# Reshaping a nanobody against an RloB domain protein

The target is an RloB domain-containing protein from Negativicutes: MVSWVKHLSLMGKTRIVQVVDYEGNQPNDRQTFLNMLDDMHQASRIKQVDCQLGYSNLTFELWILLHKIDYRTPLTTKAQYLEQLNRAFHKNFETLKKYKQEKNFQNILQNITLDDVKKAIARAERIRKYNEENFHKEVYKRKYIYFKDNPDCSLQEAIKDVLTECGLMKKG

The starting nanobody, numbered sequentially along the chain: EVQLVESGGGLVQAGGSLGLSCSASGLISNILAMGWYRQAPGKQREFVARINIDGGTKYADTVKGRFTISRDNAKNTVYLQMNSLKPEDTAVYYCSSLTFILFQYWGQGTLVTVSS

In silico complex, binder last:
């Protein structure tokens, strides 16, 4: 499991956004994810900082794809993500590993606009609403929400908060 | 990756003025906002000013009315005009940028010293 910590300092407040994939196919992967949630909980209590979860089930590429496509069919395998990435961004990557090379990934990001980001937020919120209606919601320490049984992401929550603070989205 | 270079720091007398600039290069198409933070010796880094991609601005209460942030989109450069400087404005000033995917980048900092 690959994770990233983003420290955001906007308007004098520090936020920590943990960006991570939920790969709960194996018990070890599930326990690693839960240990990270506990680390975030302990850090928020000790350091008095706001920690937010920015997860993706199965992979961060769900969030990337939502910038260009509506979620129509559950994407549950890495091969499905690669196929859709190639289609959406007009690429011919043979593997996700090749796509993730720094230069290739930066090229993909150059094709994302602010309007795309707003659309991605709306698409992610629709997925979350569908999951809340149809799947069991997991809640860790009354704060961190995730869905283990269907594709989902939560990074849009942090991005929406930032856009709202910047006056680029309405408070909702 | 975004690279940020600050300039314009130096020594100035209280009541004086100083202009800072910050030049951005690299993956600049994803920049949502650029801004300034400062860190005085022995203090935590604090927000100073921010300018968003749409031109909207925000200031810390301690600098409102004295500092002005502006942007030159053609040069990918932001400016901080600091007027009516006080000794408590003495700090290392850092340029920062925030992208759509929540990467926040920092410059190396430029020292501003305000003497009484």
């Amino acid at each position: 499991m690959v994770s990233w910590v983003k420290h955001l300092s906007l308007m004098g407040k520090t936020r920590i956004v943990q960006v991570v994939d939920y790969e709960g196919n194996q018990p070890n992967d599930r326990q690693t994810f839960l240990n990270m949630l506990d680390d975030m909980h302990q850090a928020s209590r000790i350091k008095q900082v706001d920690c937010q979860l920015g997860y993706s089930n199965l992979t961060f590429e769900l969030w990337i794809l939502l910038h260009k496509i509506d979620y129509r069919t559950p994407l549950t395998t890495k091969a499905q993500y690669l196929e859709q990435l190639n289609r959406a961004f007009h690429k011919n990557f043979e593997t996700l590993k090749k796509y993730k090379q720094e230069k290739n990934f930066q090229n993909i990001l150059q094709n994302i606009t602010l309007d795309d980001v707003k659309k991605a937020i709306a698409r992610a919120e629709r997925i979350r609403k569908y999951n809340e209606e149809n799947f069991h919601k997991e809640v860790y320490k009354r704060k961190y929400i995730y869905f283990k049984d269907n594709p989902d992401c939560s990074l849009q929550e942090a991005i929406k908060d930032v856009l709202t603070e910047c006056g680029l989205m309405k408070k909702g | 990756e975004v690279q940020l270079v600050e300039s314009g720091g130096g020594l100035v007398q209280a009541g004086g003025s100083l202009g800072l600039s910050c030049s951005a290069s690299g993956l600049i198409s994803n920049i949502l906002a650029m801004g300034w933070y400062r860190q005085a010796p022995g203090k935590q880094r604090e927000f100073v000013a921010r300018i968003n991609i749409d031109g909207g601005t925000k200031y810390a209460d301690t600098v409102k009315g004295r500092f002005t942030i502006s942007r030159d989109n053609a040069k990918n450069t932001v400016y901080l005009q600091m007027n009516s400087l006080k000794p408590e404005d003495t700090a290392v000033y850092y340029c920062s940028s925030l992208t759509f995917i929540l990467f926040q980048y920092w410059g190396q900092g430029t020292l501003v010293t305000v003497s009484s």

Every structure and binding outcome here was predicted by computer rather than measured.

## 1. L98F+Q104H

Leu98 and Gln104 sat in the nanobody's CDR3, with no assignable contacts because the starting design could not be placed reliably on the target. Predicted affinity after L98F+Q104H was reduced, so the start remained the incumbent. The mutant could not be placed either, leaving no structural explanation.

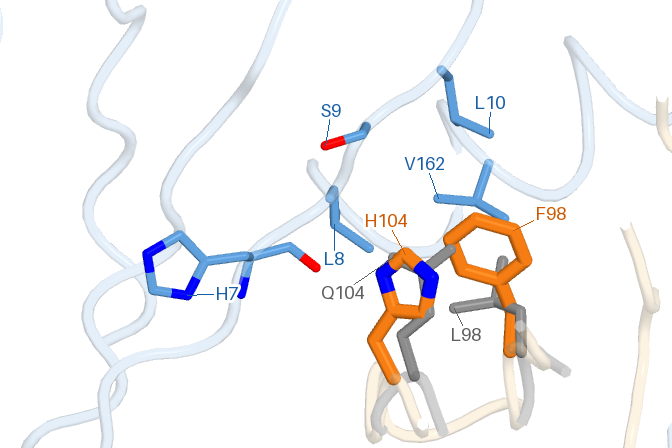
L98F+Q104H near target His7, Leu8, Ser9, Leu10 and Val162, with old side chains gray, new ones orange and target residues blue. Throughout, dashed lines are the polar contacts of just the one model drawn; the text counts only contacts that most of the models share.

## 2. A33V

Ala33, in CDR1, likewise had no known partners. A33V seemed to help predicted binding, and the mutant became the incumbent. A pose emerged in which Val33 grazed target Leu10 and Cys166. The extra methyl groups may have helped seat the loop against this nonpolar patch.

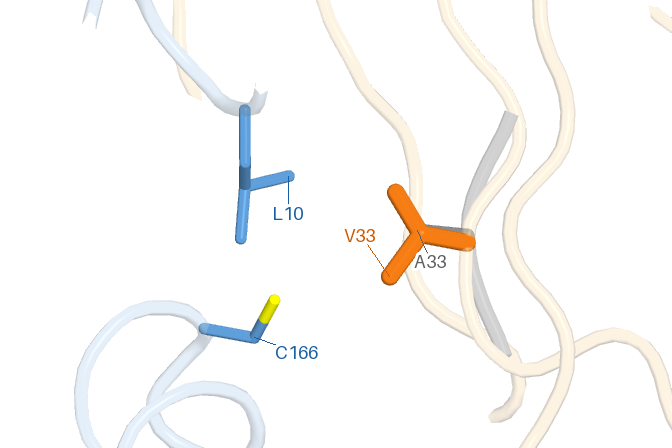
A33V with target Leu10 and Cys166.

## 3. D54L+I101L

Asp54 in CDR2 rested against target Leu168, and Ile101 in CDR3 against target Leu109. The pair greatly stabilized the modelled complex and was carried forward.

Leu54 stayed on Leu168, while Leu101 added target Phe60 and Phe105. The binder's Ile53 moved from Leu168 to target Leu114, and its Lys58 left target Met11. Removing a charge from a greasy surface and reaching the aromatic rings were both plausible benefits, but neither was tested alone.

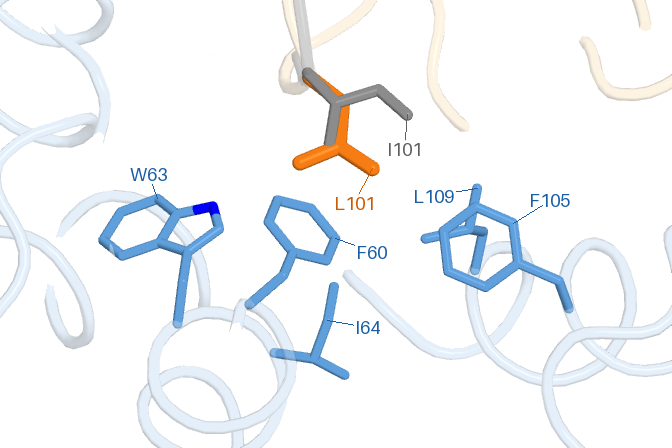
I101L with target Phe60, Trp63, Ile64, Phe105 and Leu109.

## 4. N30T+I53V

Asn30 in CDR1 lay against target Leu109 and hydrogen-bonded to its backbone, while Ile53 in CDR2 touched target Leu114. Computed affinity was essentially unchanged, and the incumbent stayed. Thr30 kept the contact without the hydrogen bond, and Val53 switched to target Leu168. Apparently neither the bond nor the choice of leucine mattered much.

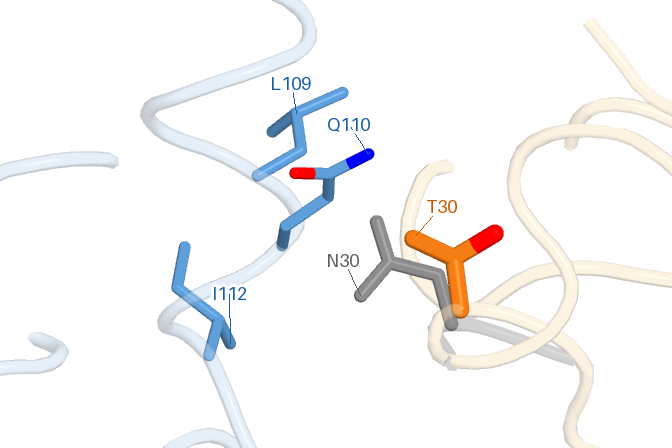
N30T with target Leu109, Gln110 and Ile112.

## 5. N30T+F103S

Asn30 still had its hydrogen bond to target Leu109, while Phe103 in CDR3 only brushed target Lys6. Together the mutations seemed to help binding in the prediction, making this the new incumbent.

Ser103 hydrogen-bonded to Lys6, and Thr30 only skimmed Leu109. In CDR2, Leu54 gained target Leu114 and Lys58 regained target Met11. A hydroxyl probably suited the lysine better than a phenyl ring did, though F103S was never isolated.

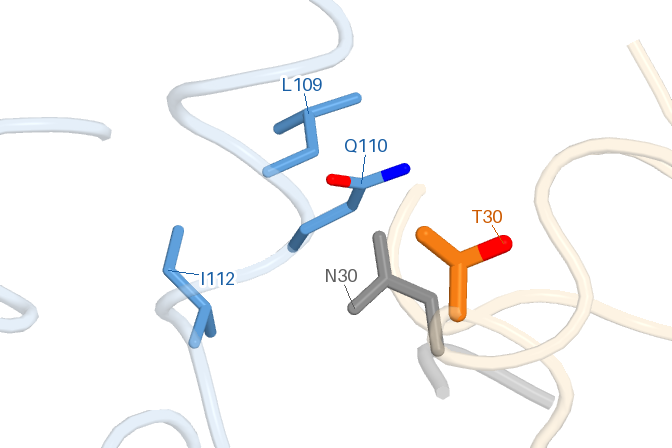
N30T beside target Leu109, Gln110 and Ile112.

## 6. I53E+L101W

Ile53 leaned on target Leu114, and Leu101 on target Phe105 and Leu109. This pair destabilized the predicted complex and was dropped.

Glu53 stayed against Leu114, and Trp101 additionally reached target Phe60, Trp63 and Ile64. However, the binder's Leu54 lost Leu114, and its Leu102 lost target Ala158. The charge beside a leucine, the bulky ring or both may have outweighed the wider contact.

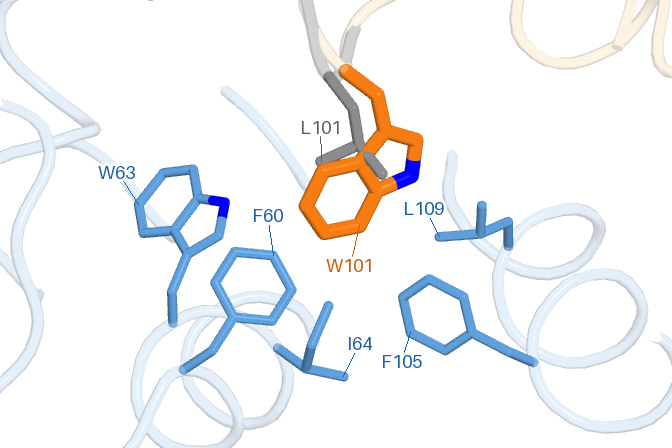
L101W with target Phe60, Trp63, Ile64, Phe105 and Leu109.

## 7. L101Y+Q104L

Leu101 touched target Phe105 and Leu109. Gln104 in CDR3 lay along target strand residues Leu8 and Ser9, hydrogen-bonding to the Ser9 backbone. Predicted affinity was sharply reduced, and the incumbent stood.

Tyr101 kept only Leu109, and Leu104 only Leu8. As with tryptophan at 101, the binder's Leu54 and Leu102 lost target Leu114 and Ala158, respectively. A large ring may have shifted the binder, and leucine's side chain could not supply a hydrogen bond.

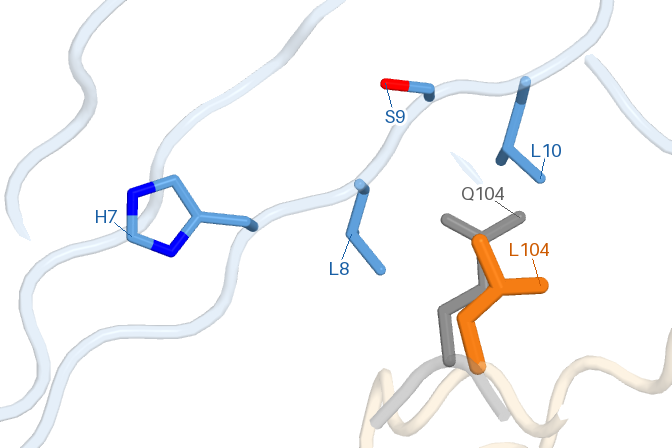
Q104L with target His7, Leu8, Ser9 and Leu10.

## 8. L32N

Leu32 in CDR1 nestled against target Leu163 and Leu168. L32N seemed to hurt predicted binding badly and was discarded. The mutant had no dependable pose. Asparagine is close to leucine in size, so the likely problem was a polar amide in a hydrophobic spot.

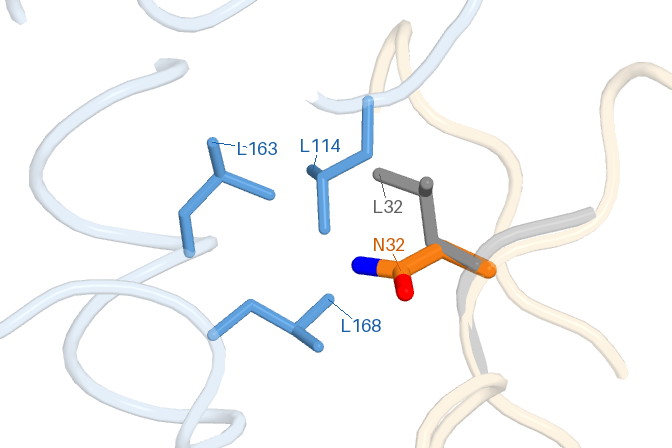
L32N laid onto the earlier design's pose, with target Leu114, Leu163 and Leu168.

## 9. K58R+Q104A

Lys58 in CDR2 touched target Met11, and Gln104 held target Leu8 and Ser9. The mutations strongly destabilized the computed complex and were not kept.

Arg58 still met Met11, but Ala104 merely grazed target His7. Despite some new contacts elsewhere, the binder's Tyr37 and Asn52 lost their hydrogen bonds to the backbones of target Met11 and Gly167, respectively. Losing glutamine's hold on the strand was a plausible cause, though arginine may have contributed.

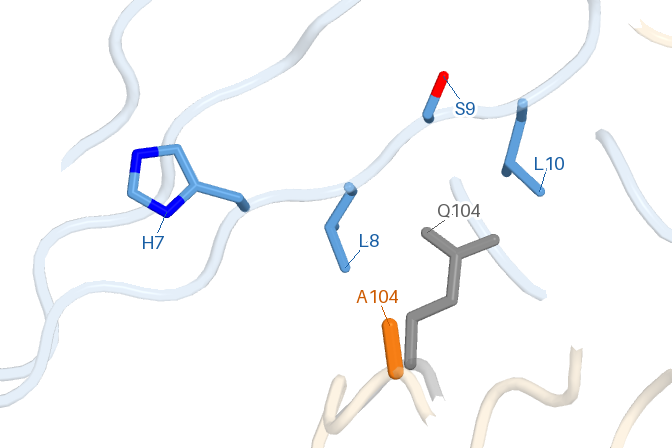
Q104A with target His7, Leu8, Ser9 and Leu10.

## 10. L27V

Leu27 in CDR1 lay against target Gln106 and Gln110. Modelled affinity after L27V was about the same, so the incumbent remained. Val27 made no lasting contact, but the binder's Ser29 met target Leu109 and its Thr30 hydrogen-bonded to the backbone of target Ile112. Either these compensated or the original contacts were worth little.

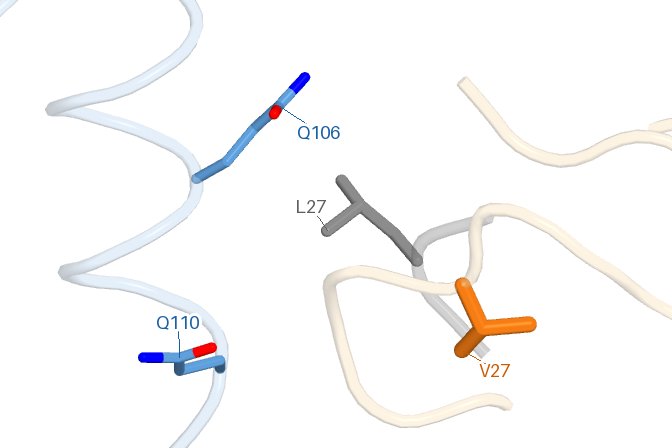
L27V with target Gln106 and Gln110.

## 11. L27I+L102D

Leu27 touched target Gln106 and Gln110. Leu102 in CDR3 sat between target strand residues Lys6, Leu8 and Val17 and helix residues Ala158, Ile159 and Val162. The pair seemed to hurt predicted binding severely and was rejected.

No reliable pose survived. Since position 27 had tolerated valine, the likelier cause was aspartate's charge in a largely hydrophobic pocket.

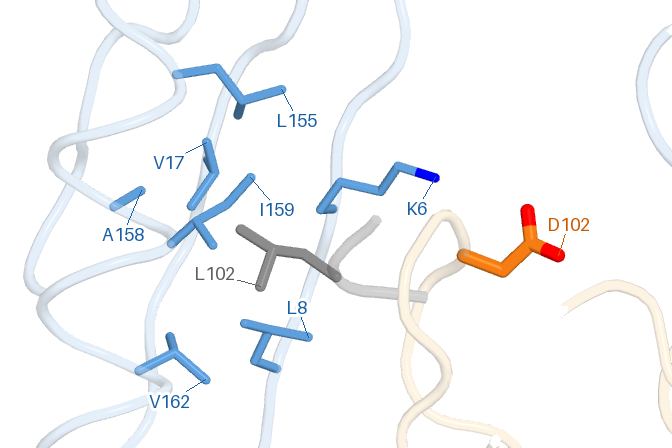
L102D laid onto the earlier design's pose, with target Lys6, Leu8, Val17, Leu155, Ala158, Ile159 and Val162.

## 12. S103Q

Ser103 hydrogen-bonded to target Lys6. S103Q left the modelled complex about as stable as before, and serine was retained. Gln103 also bonded to Lys6, suggesting that a polar partner mattered more here than side-chain length.

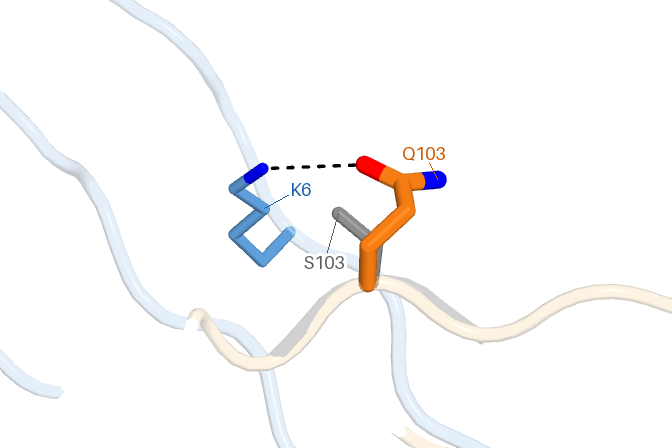
S103Q with target Lys6.

## 13. L102S+Q104Y

Leu102 occupied the pocket between the target's strands and helix, and Gln104 bonded to the backbone of target Ser9. Predicted affinity fell steeply, leaving the incumbent in place.

The mutant could not be positioned with confidence. Serine would leave the pocket underfilled, and tyrosine might not reproduce glutamine's hydrogen bond, but the two effects could not be separated.

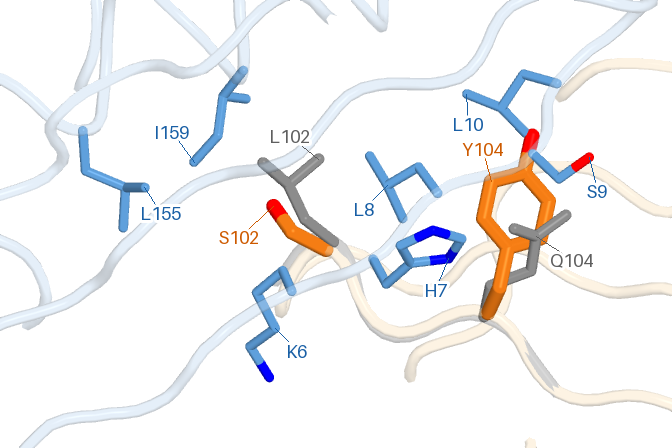
L102S+Q104Y laid onto the earlier design's pose, with target Lys6, His7, Leu8, Ser9, Leu10, Leu155 and Ile159.

## 14. T30N+L32I

Thr30 skimmed target Leu109, and Leu32 touched target Leu163 and Leu168. The pair seemed not to matter for predicted binding and was not adopted.

Asn30 recovered its hydrogen bond to the Leu109 backbone, Ile32 kept only Leu168, and the binder's Leu54 lost target Leu114. Isoleucine probably coped at 32, where asparagine had not, because it stayed hydrophobic.

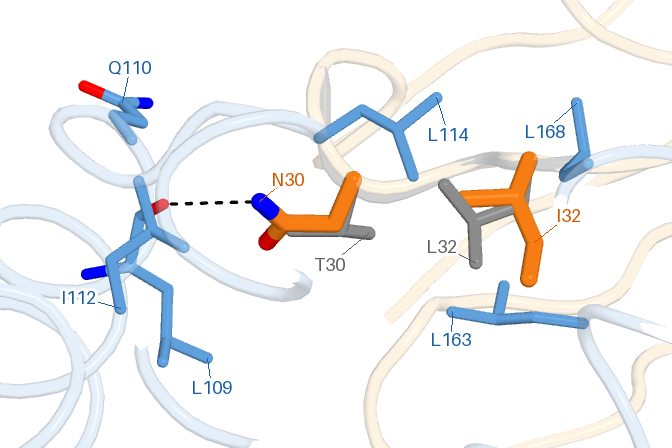
T30N+L32I with target Leu109, Gln110, Ile112, Leu114, Leu163 and Leu168.

## 15. L98A+L102F

Leu98 in CDR3 rested on target Leu10, and Leu102 sat in the pocket lined by target Leu8, Val17 and Ile159. The mutations greatly destabilized the predicted complex and were set aside.

Ala98 only brushed target Leu8 and Leu10. Phe102 kept the pocket contacts and added target Leu155, but the binder's Phe100 lost target Leu109. A gap at 98, crowding at 102 or both could have been responsible.

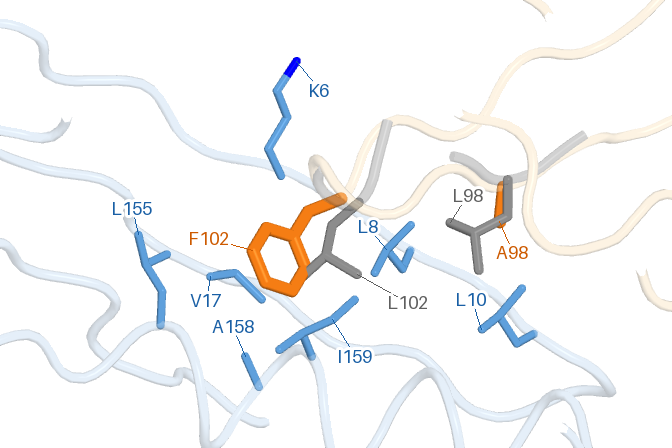
L98A+L102F with target Lys6, Leu8, Leu10, Val17, Leu155, Ala158 and Ile159.

## What this target wants

The best design was mutant 5, carrying N30T+A33V+D54L+I101L+F103S. Its predicted binding was far better than the start's, with a confidently modelled interface.

Its sequence: EVQLVESGGGLVQAGGSLGLSCSASGLISTILVMGWYRQAPGKQREFVARINILGGTKYADTVKGRFTISRDNAKNTVYLQMNSLKPEDTAVYYCSSLTFLLSQYWGQGTLVTVSS

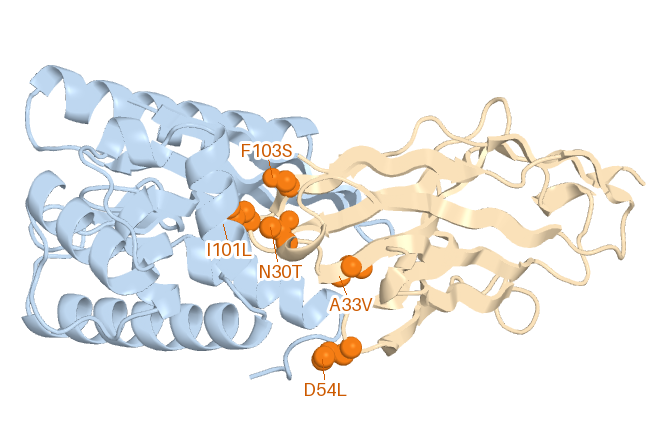
The whole final complex, with the target pale blue, the binder pale orange and side chains that differ from the start as orange spheres.

The predictions favored a hydrophobic CDR3 core: Leu98 on target Leu10, Phe100 on target Leu109, Ile112 and Val117, Leu101 on target Phe105 and Leu109, and Leu102 in the pocket between strands and helix. They also favored aliphatic side chains in the other loops, with Leu32 on target Leu163 and Leu168, Val33 on target Cys166, and Ile53 and Leu54 around target Leu114.

The preferred polar residues had specific partners: serine or glutamine at 103 for target Lys6, and Gln104 for the backbone of target Ser9. The binder's Tyr37, Arg50 and Asn52 made further hydrogen bonds to the target backbone but were never varied. Positions 27 and 30 appeared forgiving of modest changes.

The clearest thing to avoid was a polar residue at 32. The predictions also disfavored mutants with an acid at 53, a large ring at 101, or any tested replacement of Leu98, Leu102 or Gln104, although that evidence came from paired mutations. Throughout, well-fitted side chains seemed to count for more than simply touching more of the target.